# Mutating a nanobody against an arsenate reductase family protein

The target, an arsenate reductase family protein: MIDIYYRNGCTSSKKVLEYFERYGIAYHTHQVKQMTREKIYRALYLTDNGFDDLIKHNGNEQNEYHKEALNNMTVSSAIHYLQLHTEMIKTPIVISESQLLVGYNEEEIRQFIPRVKRSFIE

The starting nanobody, numbered sequentially along its chain: QLQLVESGGGLVQAGGSLRLSCTASGSTFLIGWFRQGPGKEREFVAYIVISEGITYYADSVKGRFTISRDNAKNTLYLQMNSLKSEDTAVYYCAAFDSPGARRRVWGKGTRVTVSS

Folding the sequences together gives this model.
């Protein structure tokens, strides 16, 4: 089961959805504000760099403040903070049982194509 | 720097049991197991959210594997029962550093081979 957490008006979310439709990949969509604590924990565990992989980065002072705040929180508090401030979450979040993609990445999105179909996409 | 040391891998017959251990050199909060079988991609097995005591399992191992933790020894366990040939893999312990879950640390892995 592949879940896609998206935001209305997000170009990267549209690109991922178009890719999945083009290659016939089954998925369920959810708005990012519907992301549960369980899904945030699962996404977090599948990251390489923790919360930094899940949040937006644009270099402004506000985003650096949020990153610093998260660094000083417990995981439980940080997840609650993200649920209150879903605008901080980078979209789309594409998540399966063992795979994660945050945002659109042409190379990494291929991980969701069944192994047989991958050889036809070269 | 956090270090993770796995142990308990080995050869076991199908239907058998094995317990893996992972000892952490420092604080962890989200710790668990991945595995990578021959010719396969690394996949999630199980993890525990230490602060909440909540466990999560991959569907392929649910009901057969149990993750647990001994906080006094800073050690994570994976009890593997009813082992199948498809459970053959290198099992990796993985955890996030405290504070704030900034970087995932991997152990070197322990090999489990399930023979028929």
């Amino acid at each position: 089961m592949i879940d896609i957490y998206y935001r209305n008006g997000c170009t990267s979310s549209k690109k991922v959805l178009e890719y999945f439709e083009r290659y016939g990949i089954a998925y369920h969509t959810h708005q990012v504000k519907q992301m549960t604590r369980e899904k945030i924990y699962r996404a977090l565990y599948l990251t390489d760099n923790g919360f930094d992989d899940l949040i937006k980065h644009n270099g402004n002072e506000q985003n650096e403040y949020h990153k610093e705040a998260l660094n000083n929180m417990t995981v439980s508090s940080a997840i609650h903070y993200l649920q209150l401030h879903t605008e901080m979450i980078k979209t789309p979040i594409v998540i399966s049982e063992s795979q994660l993609l945050v945002g659109y990445n042409e190379e990494e999105i291929r991980q969701f194509i069944p192994r047989v179909k991958r050889s036809f996409i070269e | 720097q956090l270090q993770l040391v796995e142990s308990g891998g080995g050869l076991v017959q199908a239907g058998g049991s094995l317990r893996l251990s992972c000892t952490a050199s420092g604080s962890t909060f989200l710790i668990g197991w991945f595995r990578q079988g021959p010719g396969k991609e690394r996949e999630f097995v199980a993890y525990i959210v230490i602060s909440e005591g909540i466990t999560y399992y991959a569907d392929s191992v649910k009901g057969r594997f149990t993750i647990s933790r001994d906080n006094a020894k800073n050690t994570l366990y994976l009890q593997m029962n009813s082992l199948k040939s498809e459970d053959t893999a290198v099992y990796y312990c993985a955890a996030f550093d405290s504070p704030g879950a900034r970087r995932r640390v991997w152990g070197k892995g322990t090999r489990v081979t399930v023979s028929s």

All structures and binding changes here are computed predictions for each variant, not measurements.

## Round 1: I50T/P99D

The I50T/P99D variant should bind the target more tightly than the starting design, and it becomes the best design so far. Neither binder position, 50 in the CDR2 loop or 99 in CDR3, holds a steady contact with the target before or after, so the contacts do not explain the gain.

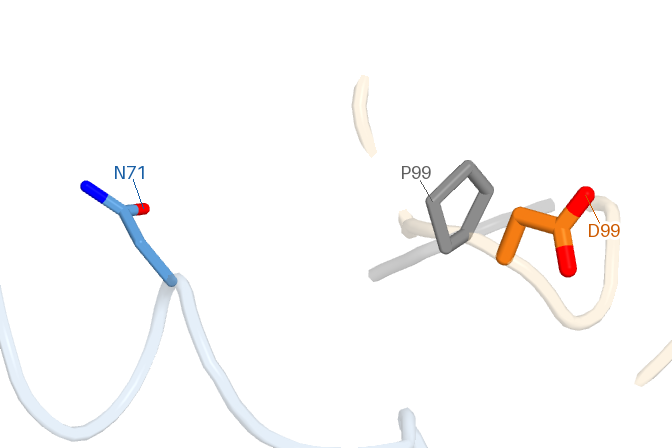
P99D near target N71, with the old side chain in gray, the new one in orange and the target in blue. Here and below, any dashes link polar atoms that lie close in one sampled model; the text follows the consensus of the predictions, so the two can differ.

## Round 2: G32I/R104K

Predicted binding after G32I/R104K is weaker, so both mutations are dropped. I32, just past CDR1, rests against target Y45, while binder W33 loses its backbone hydrogen bond to that tyrosine. In CDR3, K104 keeps arginine's hydrogen bonds to the target backbone but loses the salt bridge with D48. Either mutation could be responsible.

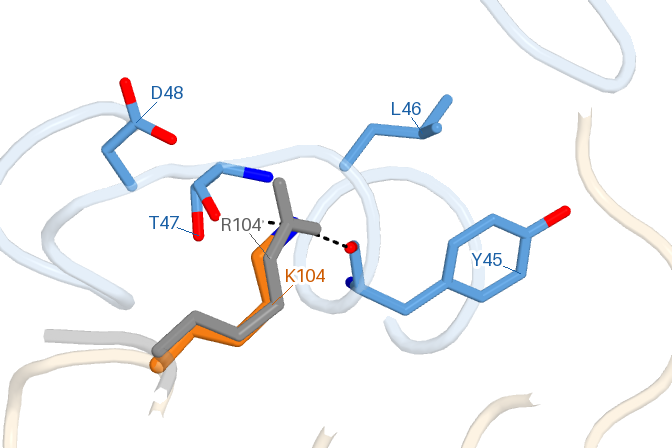
R104K beside target Y45, L46, T47 and D48.

## Round 3: V49W/R104V

Variant V49W/R104V is modelled as a severely compromised binder and is discarded. Beforehand, V49 in CDR2 lies against target Y41, and binder R104 bonds to target Y45, T47 and D48. The variant cannot be placed reliably on the target, so crowding by tryptophan and the loss of arginine's bonds are only possible explanations.

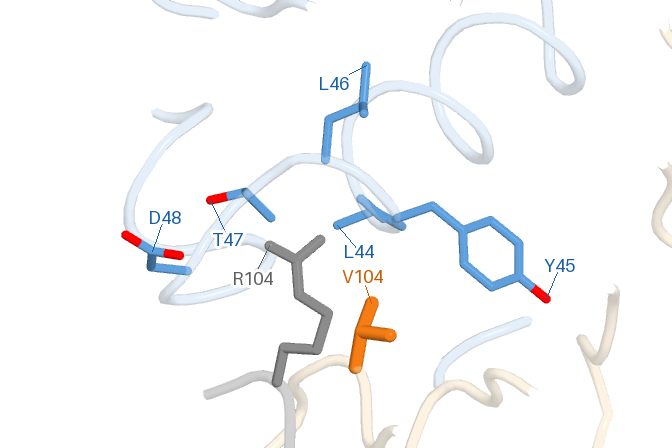
R104V with target residues L44 through D48.

## Round 4: Y47N/R103Y

The Y47N/R103Y variant should bind far less tightly than the best design so far, which stands. Binder Y47, at the start of CDR2, covers Y41, R42 and Y45 on a target helix, whereas R103 in CDR3 only grazes target D48 and N49. That makes Y47N the likelier cause, though the variant yields no trustworthy complex to inspect.

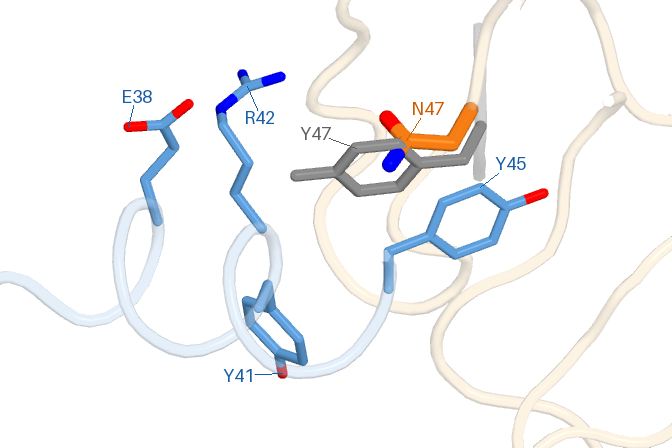
Y47N with target E38, Y41, R42 and Y45.

## Round 5: I31M/F96R

Computed binding after I31M/F96R is about the same, and the pair is not kept. Binder residue 31 only brushes target Y45 in either form. In CDR3, F96 sits against target L44 and G50; arginine keeps the G50 contact and hydrogen-bonds to the backbone of L44 and T47. Polar contacts may be compensating for lost nonpolar ones.

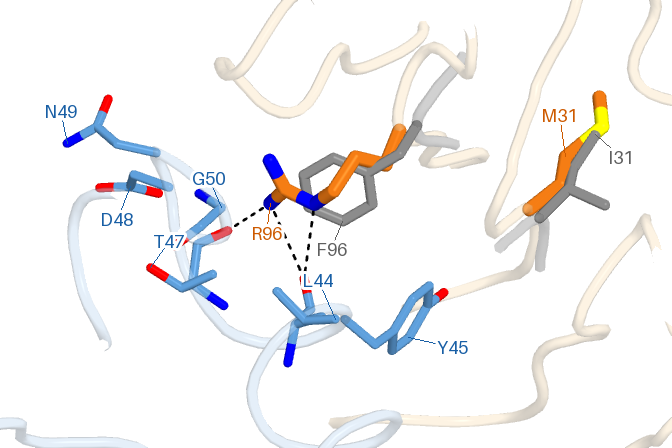
F96R and I31M with target L44, Y45 and T47 through G50.

## Round 6: Y47V

Variant Y47V is predicted to be a much poorer binder and is dropped. Valine still reaches target Y45, but gives up tyrosine's contacts with Y41 and R42, including a hydrogen bond to the R42 backbone. This single mutation isolates binder position 47, and suggests that a short side chain cannot span these neighbouring turns of the target helix.

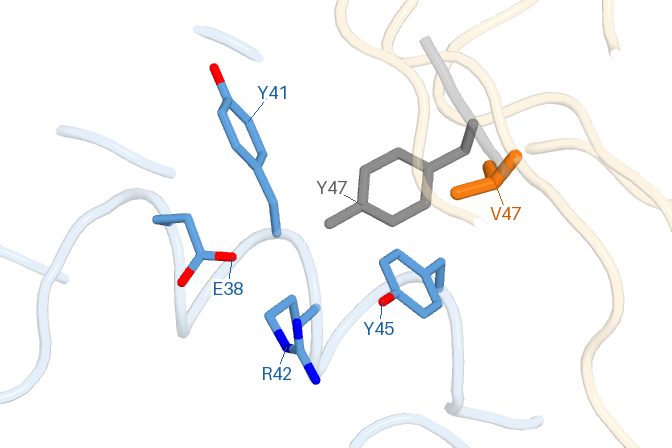
Y47V facing target E38, Y41, R42 and Y45.

## Round 7: T28P/R102K

The T28P/R102K variant should bind more tightly, and it becomes the best design so far. In CDR3, R102 only skims the target, but K102 settles against target F51 and V75 and hydrogen-bonds to the backbone of F51 and M73. Lysine's slimmer tip may fit where arginine's broad one does not. Binder residue 28 makes no lasting contact either way, although proline could help by stiffening CDR1.

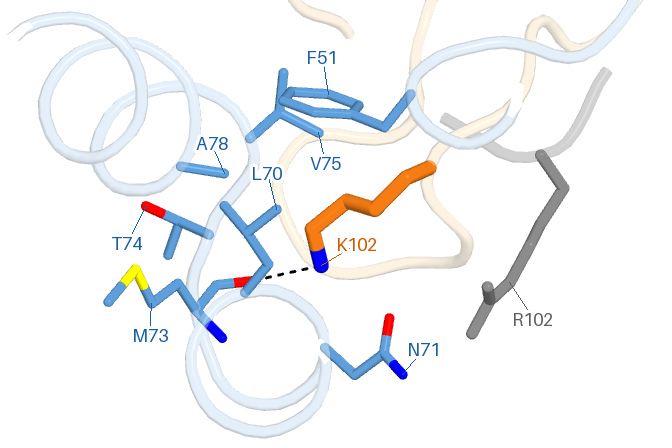
R102K among target F51, N71, M73 and V75.

## Round 8: F29N/L30I

Binding after F29N/L30I is expected to be far weaker, so neither CDR1 mutation stays. Binder F29 touches target Y41, V75 and S76, while asparagine reaches only V75. I30 retains leucine's contacts with target Y41, L44 and Y45 and adds V75. A polar amide may suit this largely nonpolar patch poorly, but isoleucine's different branching could also matter.

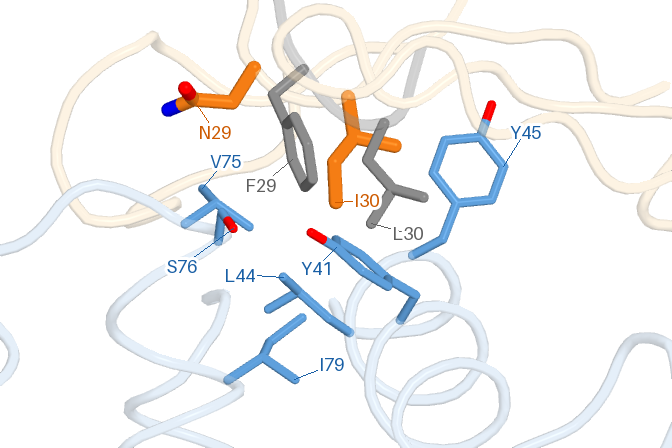
L30I and F29N with target Y41, L44, Y45, V75 and S76.

## Round 9: D97A

Variant D97A is modelled as roughly equivalent to the best design so far and is not adopted. Aspartate and alanine both make only glancing contact with target V75, so the charge at this CDR3 position seems to contribute little.

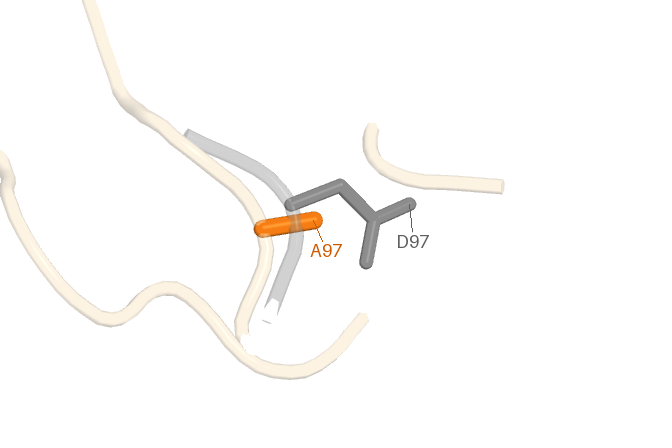
D97A, with no target residue close enough to draw.

## Round 10: S98K/R103Q

The S98K/R103Q variant should bind less tightly and is set aside. Binder residue 98 keeps its hydrogen bond with target V75, which joins the two backbones and needs no particular side chain. Binder R103 leans on target N49, whereas glutamine only grazes N49 and D52. That loosened contact may account for the decline, though S98K is not excluded.

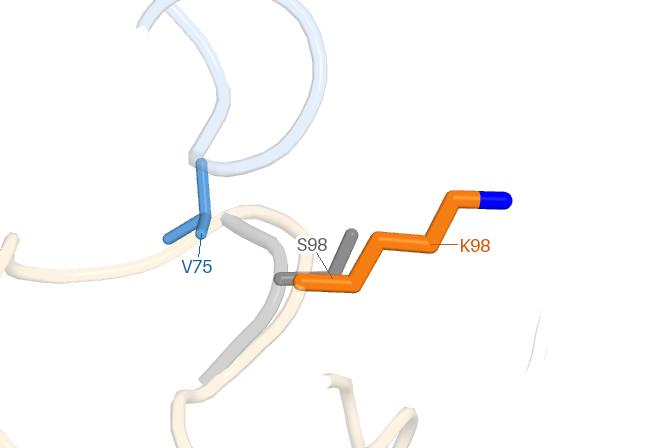
S98K beside target V75.

## Round 11: L30Y/S98G

Predicted binding after L30Y/S98G is far weaker, and both mutations are dropped. Binder Y30 adds hydrogen bonds to the backbone of target L44 and Y45, but loses leucine's contact with Y41, and binder G32 loses its bond to Y45. G98 gives up the backbone bond with target V75. A bulkier CDR1, a floppier CDR3 or both may outweigh the new bonds.

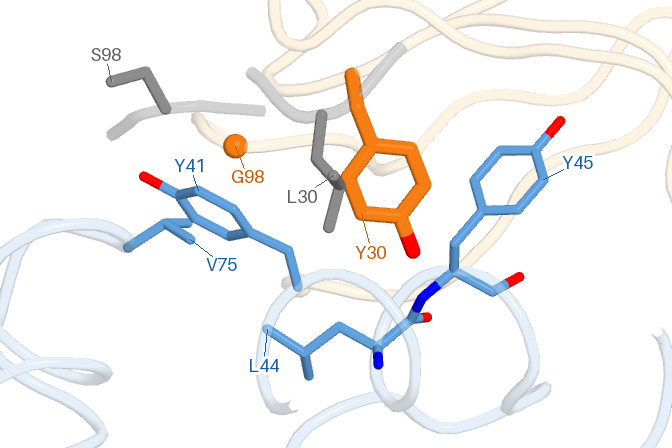
L30Y and S98G with target Y41, L44, Y45 and V75.

## Round 12: F29L/K102W

Variant F29L/K102W behaves in the prediction as a badly compromised binder and is discarded. Binder L29 keeps target V75 but loses Y41 and S76. W102 still lies against target F51 and V75, yet trades the hydrogen bonds to F51 and M73 for a backbone bond with G50. A rigid indole probably cannot mimic lysine's flexible reach, but the two mutations are not separated here.

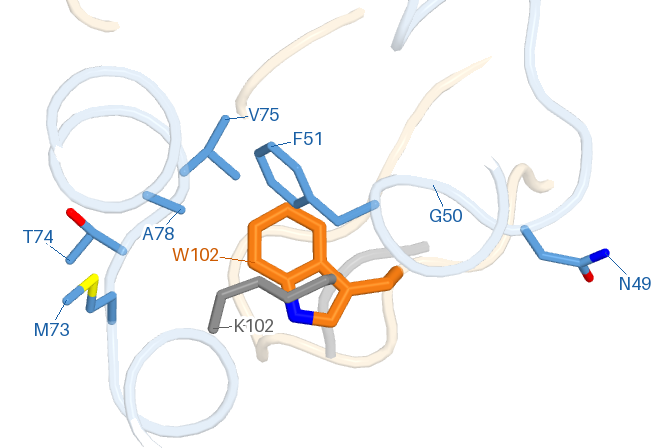
K102W among target G50, F51, M73 and V75.

## Round 13: F96V

The F96V variant should bind more tightly, making it the best design so far. Valine keeps contact with target L44 and Y45 while letting go of G50 and V75. In the binder's framework, F34 replaces F44 against target L46, and F44 gains target R42 and E97. The smaller side chain may let the framework seat better, even though some CDR2 contacts are lost.

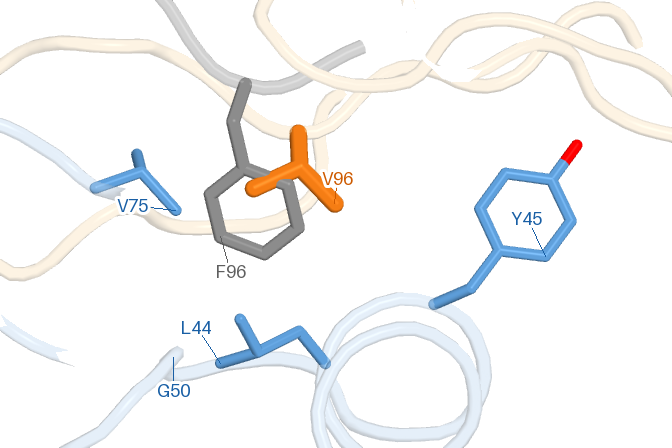
F96V with target L44, Y45, G50 and V75.

## Round 14: A101Q/R104L

Computed binding after A101Q/R104L is about the same, and the pair is not carried forward. Binder residue 101 goes from marginal contacts to no steady ones. L104 rests on target Y45, giving up arginine's hydrogen bonds and its salt bridge with D48. Those bonds appear dispensable here, perhaps because polar groups must shed water to form them, which offsets their benefit.

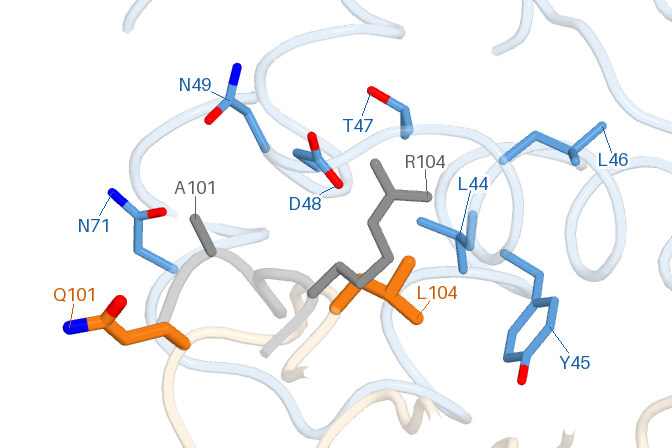
R104L and A101Q with target L44 through N49 and N71.

## Round 15: G100D

Variant G100D is modelled as a poorer binder and is dropped. Binder G100 lightly touches target L70 and N71, and aspartate just as lightly touches V75, so direct contacts explain little. Glycine may permit a turn in CDR3 that aspartate adopts less easily.

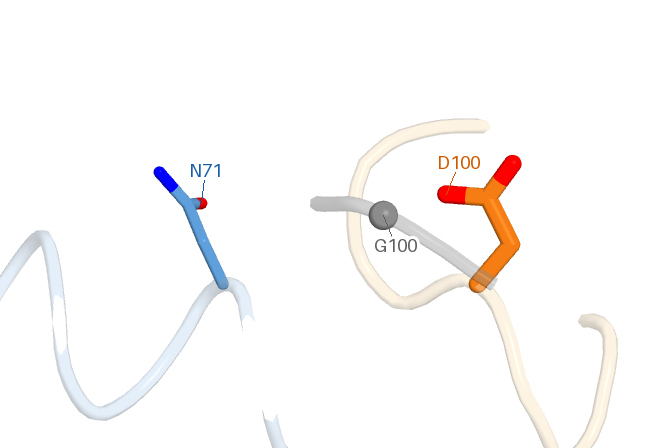
G100D near target N71.

## Round 16: G32L

The G32L variant should bind far less tightly, so glycine stays. The backbones of binder G32 and W33 both hydrogen-bond to target Y45. Leucine presses against that tyrosine, both bonds disappear, and binder L30 loses touch with it too. The side chain probably fills space that Y45 needs to reach the backbone.

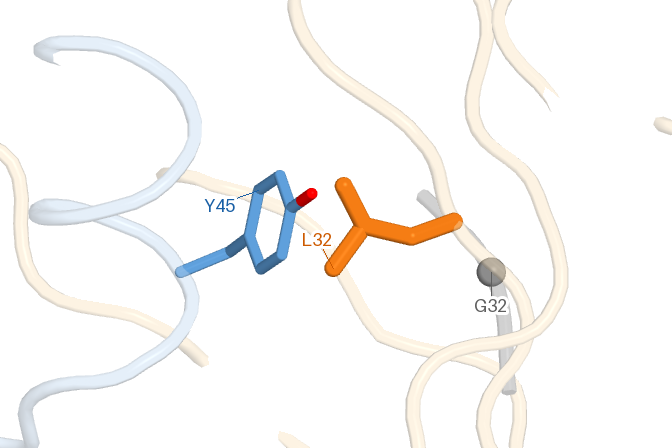
G32L beside target Y45.

## Round 17: F29V

Binding after F29V is expected to be about the same, and F29 is retained. Valine keeps target V75 and loses Y41, while binder W106 gains a hydrogen bond to target D48. The aromatic ring thus seems optional here, which cautions against blaming rounds 8 and 12 simply on the lost Y41 contact.

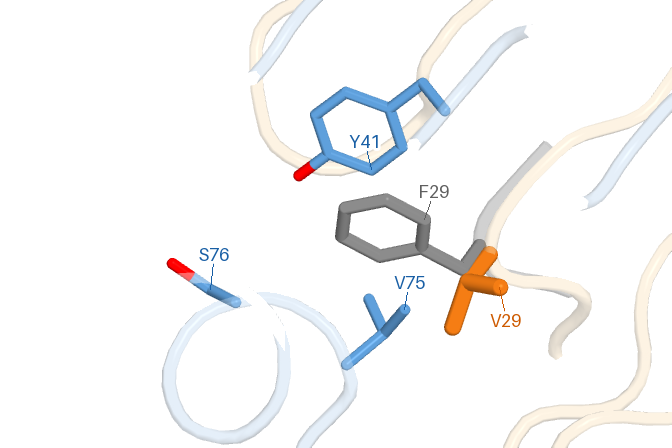
F29V with target Y41, V75 and S76.

## Round 18: G32V

Variant G32V is predicted to be a weaker binder than the best design so far and is not kept. Like leucine, valine meets target Y45 at the expense of the backbone hydrogen bonds from binder residues 32 and 33. The penalty is smaller, but isoleucine, leucine and valine all point to the same need for space.

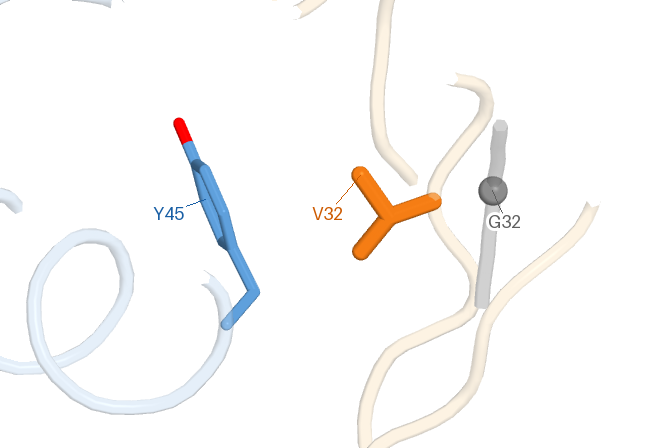
G32V beside target Y45.

## The final design

The best design overall comes from round 13 and carries T28P/I50T/F96V/P99D/R102K. It is predicted to bind far better than the starting nanobody, with a confidently modelled interface.

Its sequence: QLQLVESGGGLVQAGGSLRLSCTASGSPFLIGWFRQGPGKEREFVAYIVTSEGITYYADSVKGRFTISRDNAKNTLYLQMNSLKSEDTAVYYCAAVDSDGAKRRVWGKGTRVTVSS

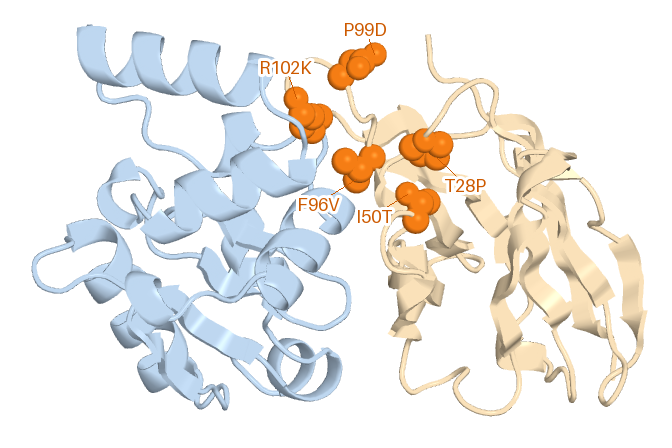
The whole final complex, with the target in pale blue, the binder in pale orange and the side chains that differ from the start as orange spheres.

## What this target wants from a binder

The predictions favor a binder built around target Y45 and its helix. Glycine at binder position 32 appears to let Y45 reach the backbone, while tyrosine at 47 spans target Y41, R42 and Y45. Binder L30, F34 and F44 supply nonpolar surroundings, and a compact valine does better than phenylalanine at 96. At the neighbouring patch of target F51, M73 and V75, the favored designs carry lysine at 102, although that position changes only alongside another mutation.

Binder positions 29, 97 and 104 look more tolerant, accepting valine, alanine and leucine respectively, the last together with A101Q. The predictions argue against branched side chains at 32, a small residue at 47 and aspartate in place of G100. Less certainly, because the evidence comes from paired mutations, they also discourage replacing L30 or R103 and placing tryptophan at 49 or 102.